The starting design is a 119-residue nanobody that sits against helices and loops of its target, a pyrimidine deaminase RibD-like protein from Actinomycetes.

Target sequence: MTDKQYLKDLYWMGESIRESEKCPFDANAFAVGSVVVYDDGSDLGLELARGYSRETGRIHAEESALSKIDADDPRLLKSTIYTTLEPCSIRASGNKSLGFEGCAYLVLARKIPRVVQAWSEPGTFVDCEGKELLRAANVEVVELHELADAAKENNLHLDLSA

Starting nanobody: EVQLVESGGGLVQPGGSLRLSCAASGFLFQYYPMSWVRQAPGKGLEWVSYISGFEVVINYADSVKGRFTISRDNSKNTLYLQMNSLRAEDTASYYCARTSRLGLIYTVWGQGTLVTVSS

This is the structural model for those sequences.
Amino acid sequence: MTDKQYLKDLYWMGESIRESEKCPFDANAFAVGSVVVYDDGSDLGLELARGYSRETGRIHAEESALSKIDADDPRLLKSTIYTTLEPCSIRASGNKSLGFEGCAYLVLARKIPRVVQAWSEPGTFVDCEGKELLRAANVEVVELHELADAAKENNLHLDLSA
Amino acid sequence: EVQLVESGGGLVQPGGSLRLSCAASGFLFQYYPMSWVRQAPGKGLEWVSYISGFEVVINYADSVKGRFTISRDNSKNTLYLQMNSLRAEDTASYYCARTSRLGLIYTVWGQGTLVTVSS
Repeated sequence: MTDKQYLKDLYWMGESIRESEKCPFDANAFAVGSVVVYDDGSDLGLELARGYSRETGRIHAEESALSKIDADDPRLLKSTIYTTLEPCSIRASGNKSLGFEGCAYLVLARKIPRVVQAWSEPGTFVDCEGKELLRAANVEVVELHELADAAKENNLHLDLSA
Repeated sequence: EVQLVESGGGLVQPGGSLRLSCAASGFLFQYYPMSWVRQAPGKGLEWVSYISGFEVVINYADSVKGRFTISRDNSKNTLYLQMNSLRAEDTASYYCARTSRLGLIYTVWGQGTLVTVSS
């Protein structure tokens, strides 16, 4: 990752954390923020949409952001989705995200080539994780460990011990 | 080392004003919610005010609403509490704290600064 790309990723992850501050409180749910950014060649790119957990109903942050962009928008092919928590896997979420079992599949369906995440949910040993699913489909997954502790702090209301 | 250091306490007359500061170091200040918490002599801890890292959420205890203003300068890694129209019942040690989202868990504490409101 270039120094320019790293600084761009830090900026947009900060914006994703800012979005997560808007989440309604739920003692049993994560507070997640997401931003979708098109690489238009500029230093920061072009924000296409942003979203946060439970912006409406029980929507996931990624689903909220992506619902604001046409599913076939050609700009998605050169976009990065920034999200404070690893996109969810098929199970545990319960309801479908725009017709998909989990947000990792939604990212694939929209053909987004790059995901930047700050933090991964601890403690599941047996399941297909979102980043592994994405990487198997040739999606670049970047983990910004510098902001992981801050992203986790928004979710300390959950018992995060494994 | 993560540190929070409060300053600005002192003796002030009823109706007066003070501005407390809290210098933060050792962590990425901008990304963490902060609170002020106070403890009157012989009493328990009382939450005073909360501000999220990006200032999206700001809340006050009913007892201080309209008189106190929490703010932060993320470029200086500093949290502030502007206290106006001070009353005797505001006499307390004031603590700066780093918190989880919505102030549910206090993860780092400062040492406190004493505010005395007396004639």

Residues are numbered sequentially along each chain, without an antibody scheme. In the binder's CDR1 loop, Tyr31 and Tyr32 rest near target Gly14 and Ala150. CDR2 gathers around target Glu21, while CDR3 stretches from target Glu153 to Phe25.

Every structure and effect described here comes from a structure prediction model's assessment of the interface, not from measurement. Each mutant is made from, and compared with, the best design so far, called the incumbent.

## Asparagine at 100

Q: What is the expected binding outcome of asparagine in place of Ser100?

A: Probably greatly diminished binding. Serine lies against target Glu153 and Leu156, whereas the mutant cannot be placed reliably on the target. The larger amide may not fit there, and serine stays.

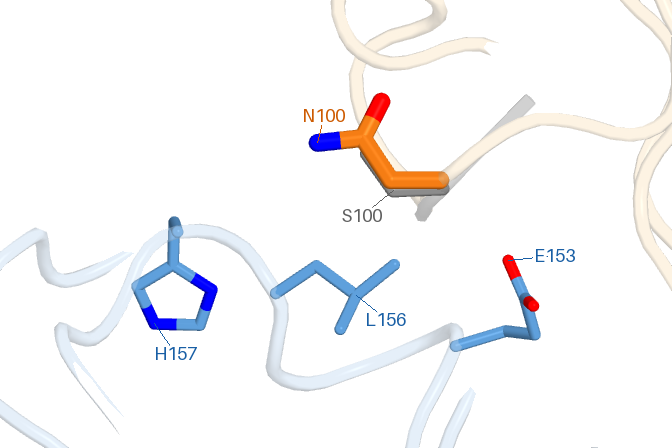
Asparagine (orange) in place of Ser100 (gray), with target Glu153, Leu156 and His157 (blue). Here and below, any dashes link polar atoms that lie close in one sampled model; the text counts only contacts that most of the models share.

## Isoleucine at 56

Q: Is binding increased, decreased or unchanged with isoleucine in place of Val56?

A: Decreased, by prediction. Isoleucine touches target Arg18 and Lys22 as well as Glu21, but loses valine's backbone hydrogen bond to Glu21. The extra bulk may nudge the backbone away from its partner, and valine is retained.

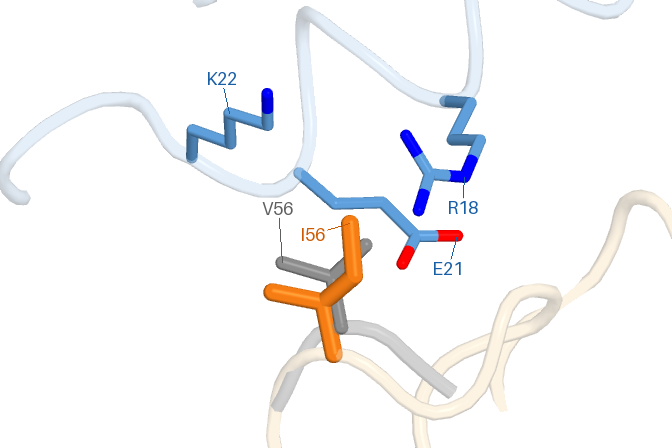
Isoleucine in place of Val56, beside target Arg18, Glu21 and Lys22.

## Glycine at 102

Q: Would glycine in place of Leu102 hurt how this binder sticks to the target?

A: Yes, it's predicted to hurt. Leucine leans on target Phe25, while glycine makes no lasting contact, and binder Ser100 also parts from target Glu153. Losing nonpolar cover for the aromatic ring is the likely cost. The incumbent stands.

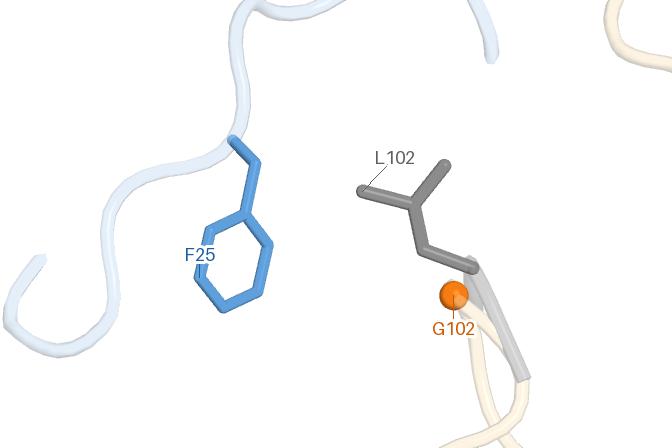
Glycine in place of Leu102, beside target Phe25.

## Histidine at 32

Q: Would histidine in place of Tyr32 be a step backward?

A: No, the prediction is more like standing still. Tyrosine rests on target Ala150 and Glu153; histidine keeps the first contact and hydrogen-bonds to the glutamate. Binder Arg101 also gains a hydrogen bond to target Glu21's backbone. These bonds bring no evident advantage, so tyrosine stays.

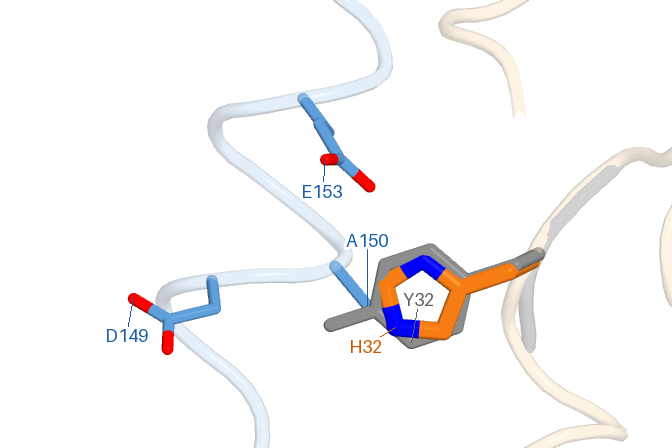
Histidine in place of Tyr32, with target Asp149, Ala150 and Glu153.

## Isoleucine at 31

Q: Is the mutant with isoleucine in place of Tyr31 going to bind worse?

A: Yes, far worse, as modelled. Tyrosine spans target Gly14 and Leu147, and with isoleucine no dependable binding arrangement emerges. A shorter, branched side chain probably cannot bridge that surface as the flat ring does. The mutation is dropped.

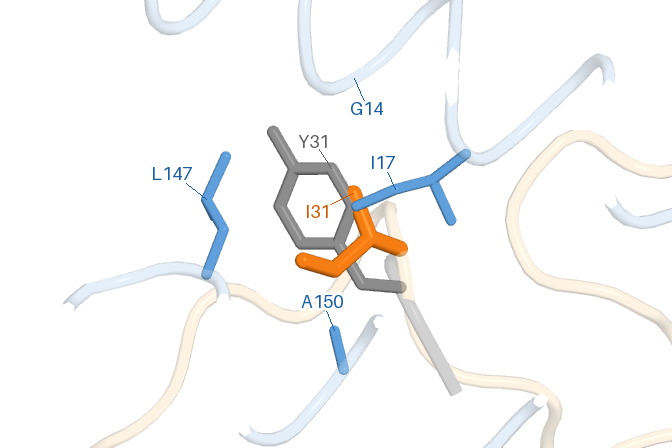
Isoleucine in place of Tyr31, with target Gly14, Ile17, Leu147 and Ala150.

## Tyrosine at 101

Q: Does tyrosine in place of Arg101 reduce binding?

A: Yes, it reduces predicted binding. Tyrosine preserves the hydrogen bond to target Cys23's backbone and the contact with Asn154, but trades packing against Cys23 and Ala31 for Phe25. Binder Ser100 loses target Glu153 too. The long, rigid ring may fit poorly near Ala31, and arginine remains.

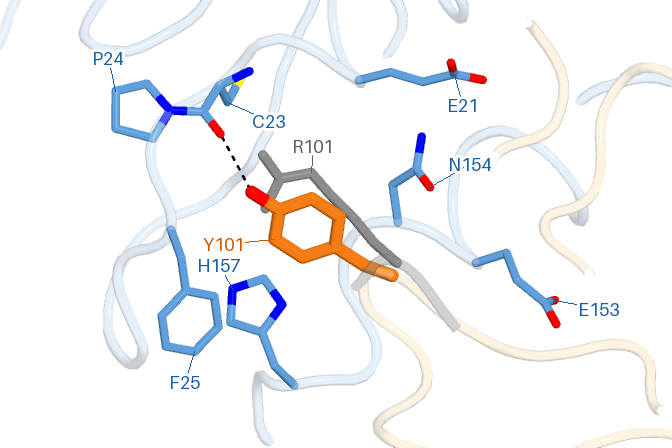
Tyrosine in place of Arg101, with target residues including Cys23, Phe25 and Asn154.

## Proline at 52

Q: What is the expected binding outcome of proline in place of Ser52?

A: Probably much weaker binding. Serine touches and hydrogen-bonds to target Glu21, while the mutant's placement is uncertain. Proline lacks the hydroxyl and restricts the backbone, either of which could upset CDR2's hold on that glutamate. Serine is kept.

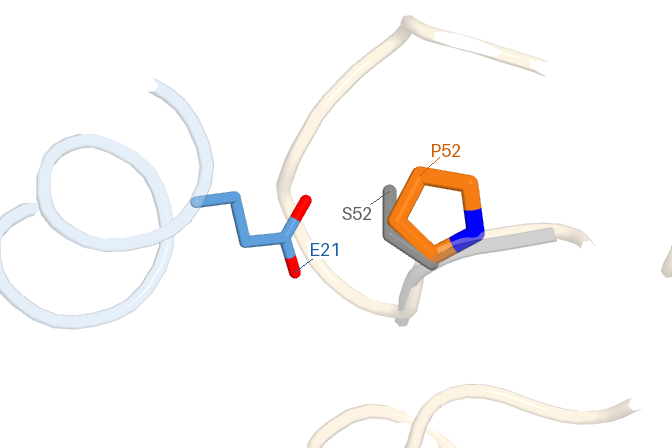
Proline in place of Ser52, overlaid on the incumbent's pose beside target Glu21.

## Methionine at 32

Q: How would you classify binding with methionine in place of Tyr32: increased, decreased or unchanged?

A: Essentially unchanged, as computed. Methionine covers target Ala150 and Glu153 just as tyrosine does, suggesting that this contact needs no aromatic ring. The incumbent carries on.

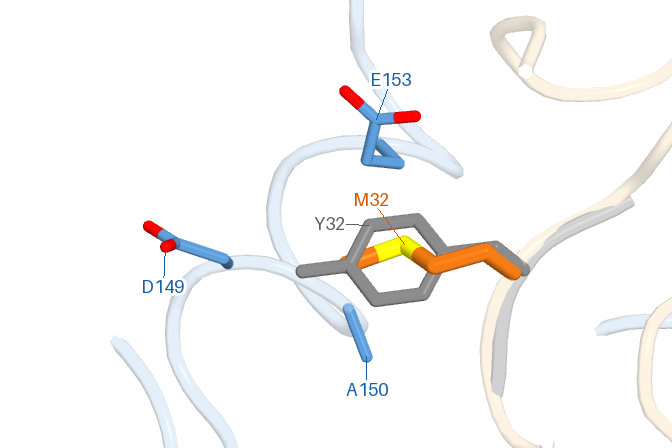
Methionine in place of Tyr32, near target Asp149, Ala150 and Glu153.

## Leucine at 32

Q: Would leucine in place of Tyr32 hurt the binder's grip?

A: No, likely no real effect is the prediction. Leucine also reaches target Ala150 and Glu153, apparently supplying enough nonpolar surface. Binder Ser100 slips off target Glu153 at no clear cost. Tyrosine stays.

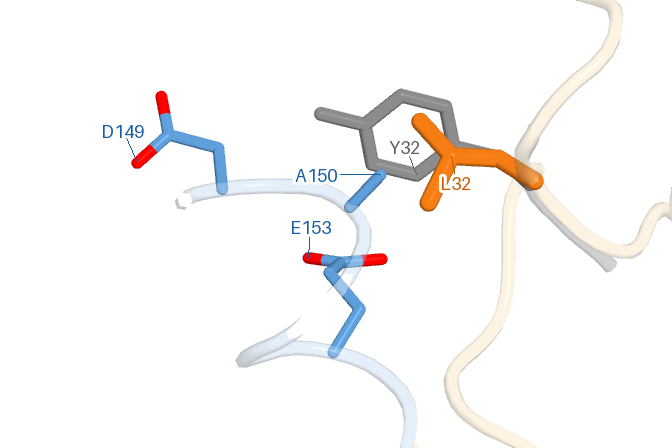
Leucine in place of Tyr32, alongside target Asp149, Ala150 and Glu153.

## Asparagine at 32

Q: Would asparagine in place of Tyr32 be a step backward?

A: Yes, predicted binding worsens sharply. Asparagine loses target Ala150 and only grazes Glu153, which also loses its contact with binder Ser100 and its hydrogen bond with binder Thr107. Since the similarly sized leucine is tolerated, the trouble probably lies in being both short and polar. The mutant is set aside.

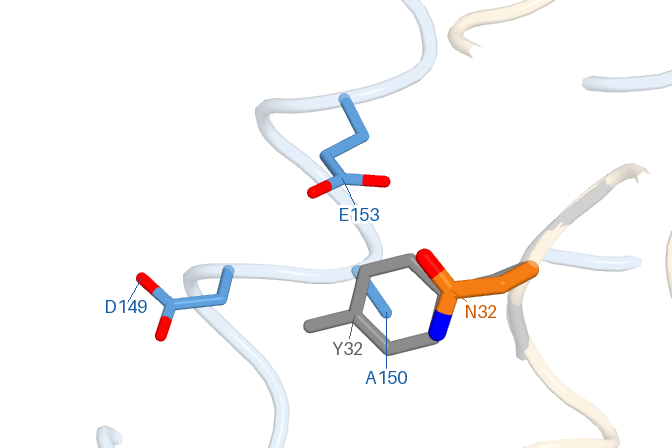
Asparagine in place of Tyr32, with target Asp149, Ala150 and Glu153.

## Tryptophan at 102

Q: Is the mutant with tryptophan in place of Leu102 going to bind worse?

A: No, it is predicted to bind better, and it becomes the incumbent. Leucine meets only target Phe25, whereas tryptophan adds Pro24 and His157. Its broad indole plausibly suits this cluster of rings.

Nearby, binder Arg101 gives up its hydrogen bond to target Cys23's backbone to touch and bond with Ser20, and binder Tyr31's backbone bonds to target Asn154. Binder Ser100 leaves target Glu153 and Leu156.

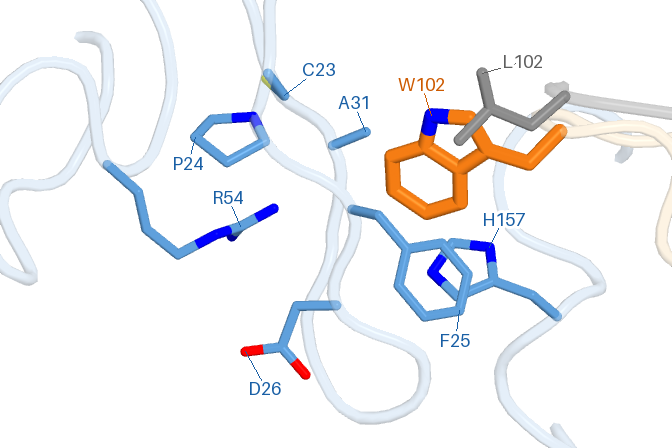
Tryptophan in place of Leu102, with target residues including Pro24, Phe25 and His157.

## Arginine at 102

Q: Does arginine in place of Trp102 reduce binding?

A: Yes, it greatly reduces modelled binding. Tryptophan's contacts with target Pro24, Phe25 and His157 give way to a complex too uncertain to interpret. A flexible, charged chain is probably a poor substitute on this largely nonpolar patch. Tryptophan stays.

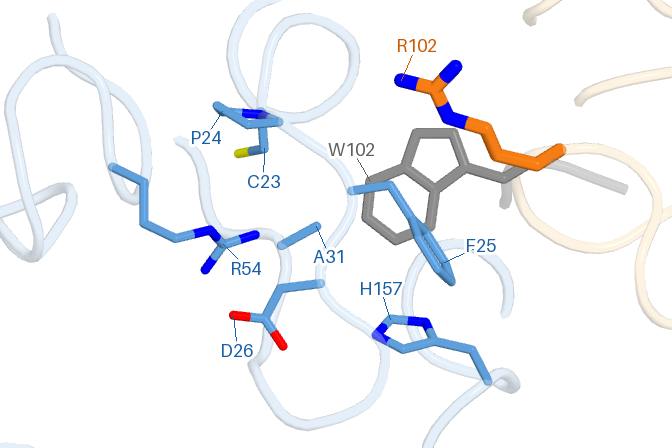
Arginine in place of Trp102, near target Pro24, Phe25, Arg54 and His157.

## Histidine at 101

Q: What is the expected binding outcome of histidine in place of Arg101?

A: Probably improved binding, so His101 joins Trp102 in the incumbent. Like arginine, histidine hydrogen-bonds to target Ser20 and touches Ala31 and Asn154. It gives up the packing and backbone bond at Ser20, but adds contact with Glu21 and a backbone-to-backbone hydrogen bond with Asn154.

Binder Ser100 now reaches target Asn154, and binder Trp102 reaches target Cys23. The compact ring may let CDR3 settle more closely than arginine or tyrosine allows.

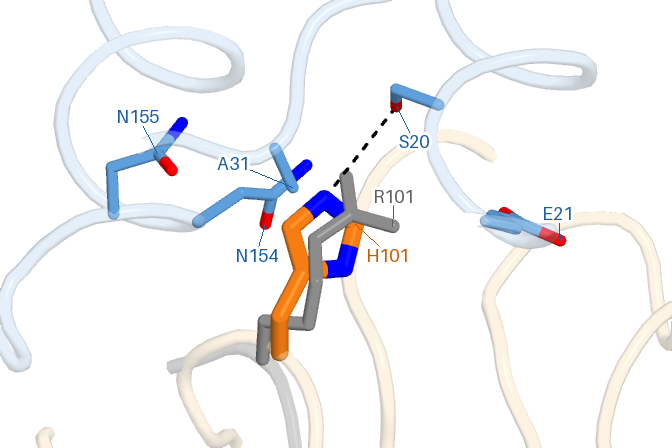
Histidine in place of Arg101, with target Ser20, Glu21, Ala31 and Asn154.

## Aspartate at 98

Q: Is binding increased, decreased or unchanged with aspartate in place of Arg98?

A: Decreased, and by a large predicted margin. Arginine forms a salt bridge with target Glu153, while the mutant finds no convincing seat. Reversing the charge presumably replaces attraction with repulsion, and arginine is retained.

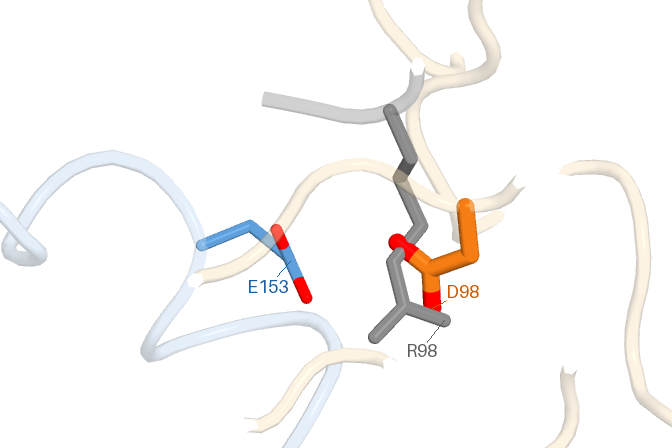
Aspartate in place of Arg98, with target Glu153.

## Histidine at 102

Q: Would histidine in place of Trp102 hurt how this binder sticks?

A: Yes, it's predicted to hurt badly. Tryptophan now covers target Cys23, Pro24, Phe25, Ala31 and His157. Histidine hydrogen-bonds to Cys23's backbone but lies only against Phe25. Binder Ser100 loses target Asn154, and binder His101 loses its bond to target Ser20 and its contact with Ala31. The larger ring, which stays, seems to brace its neighbors.

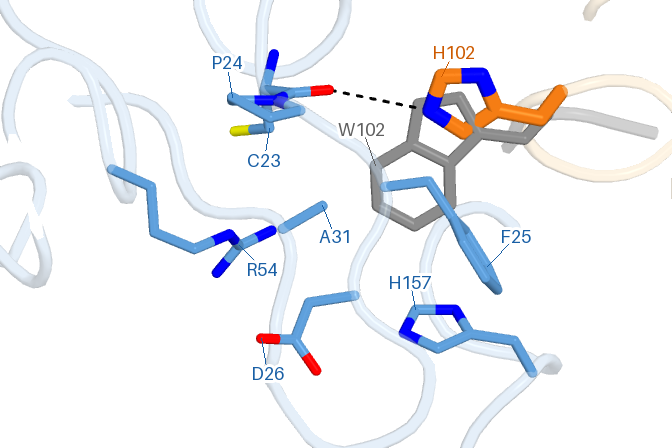
Histidine in place of Trp102, near target Cys23, Pro24, Phe25, Ala31 and His157.

## Tyrosine at 54

Q: Would tyrosine in place of Phe54 be a step backward?

A: No, computed binding stays about level. Tyrosine retains the contacts with target Gly14, Arg18 and Glu21, including the backbone hydrogen bond to Glu21. It gains a hydrogen bond to Gly14's backbone but loses Ile17, changes that may cancel out. Phenylalanine remains.

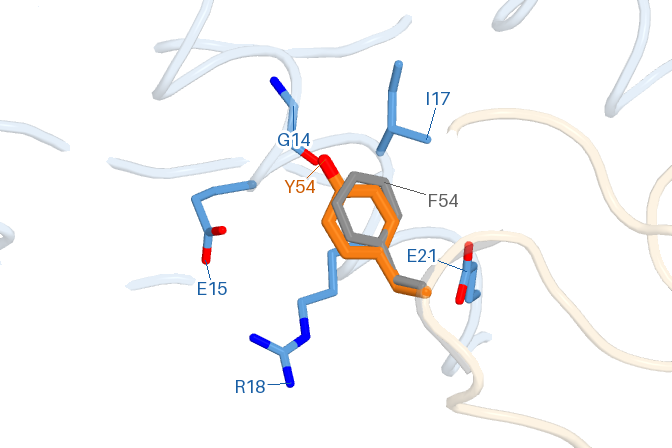
Tyrosine in place of Phe54, with target Gly14, Ile17, Arg18 and Glu21.

## Aspartate at 54

Q: Is the mutant with aspartate in place of Phe54 going to bind worse?

A: Yes, it is expected to bind far worse. Phenylalanine lies along the target helix at Gly14, Ile17, Arg18 and Glu21, whereas the mutant has no trustworthy placement. Aspartate probably both uncovers that surface and repels Glu21. The incumbent holds.

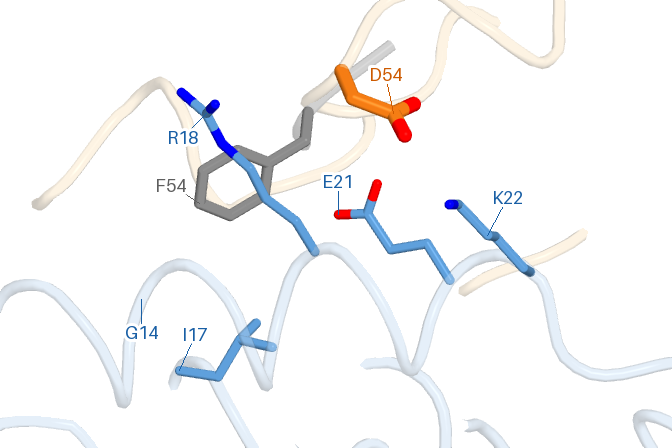
Aspartate in place of Phe54, beside target Gly14, Ile17, Arg18 and Glu21.

## Arginine at 32

Q: Does arginine in place of Tyr32 reduce binding?

A: No, it increases predicted binding, and the mutation is kept. In the incumbent, tyrosine touches target Ala150 and Glu153 and hydrogen-bonds to Ala150's backbone. Arginine gives up that bond but still rests on Ala150, adding a salt bridge with Glu153 and a hydrogen bond to Asn154. Its long stem likely supplies the packing while its charged tip pairs with the acid. Binder Pro33 also gains contact with target Asn154, and binder His101 with target Ser20.

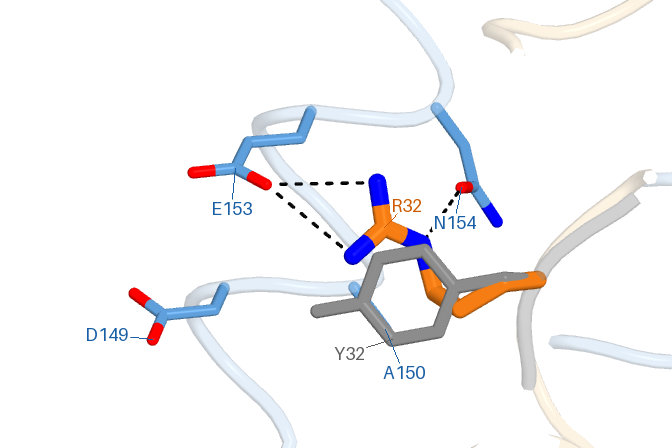
Arginine in place of Tyr32, with target Asp149, Ala150, Glu153 and Asn154.

## The resulting design and its lessons

The best design carries arginine in place of Tyr32, histidine in place of Arg101 and tryptophan in place of Leu102. It is predicted to bind far better than the starting nanobody, with a confidently modelled interface.

Final nanobody: EVQLVESGGGLVQPGGSLRLSCAASGFLFQYRPMSWVRQAPGKGLEWVSYISGFEVVINYADSVKGRFTISRDNSKNTLYLQMNSLRAEDTASYYCARTSHWGLIYTVWGQGTLVTVSS

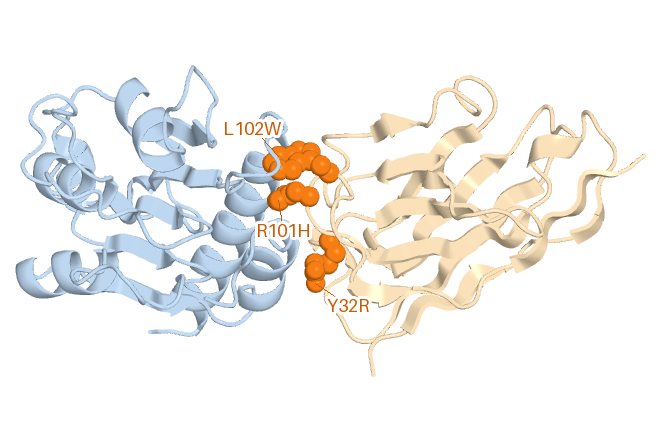
The whole final complex, with the target pale blue, the binder pale orange and the mutated side chains Arg32, His101 and Trp102 as orange spheres.

The predictions favor a binder that lays aromatic rings over two target surfaces. The patch around target Pro24, Phe25 and His157 prefers tryptophan at binder position 102 to leucine, and fares poorly with glycine, histidine or arginine. The helix face around target Gly14 and Ile17 suits tyrosine at 31 and phenylalanine or tyrosine at 54, but not isoleucine at 31 or aspartate at 54.

They also favor well-placed partners for the target's polar residues. Target Glu153 pairs with binder arginines at 32 and 98, target Glu21 with binder Ser52 and the CDR2 backbone, and the space by target Ser20 and Asn154 takes a compact histidine at 101. Position 32 accepts several side chains that can reach target Ala150, though not the short, polar asparagine. Elsewhere, the predictions argue against an acid at 98, proline at 52, tyrosine at 101, and the added bulk of asparagine at 100 or isoleucine at 56, where the smaller serine and valine are preferred.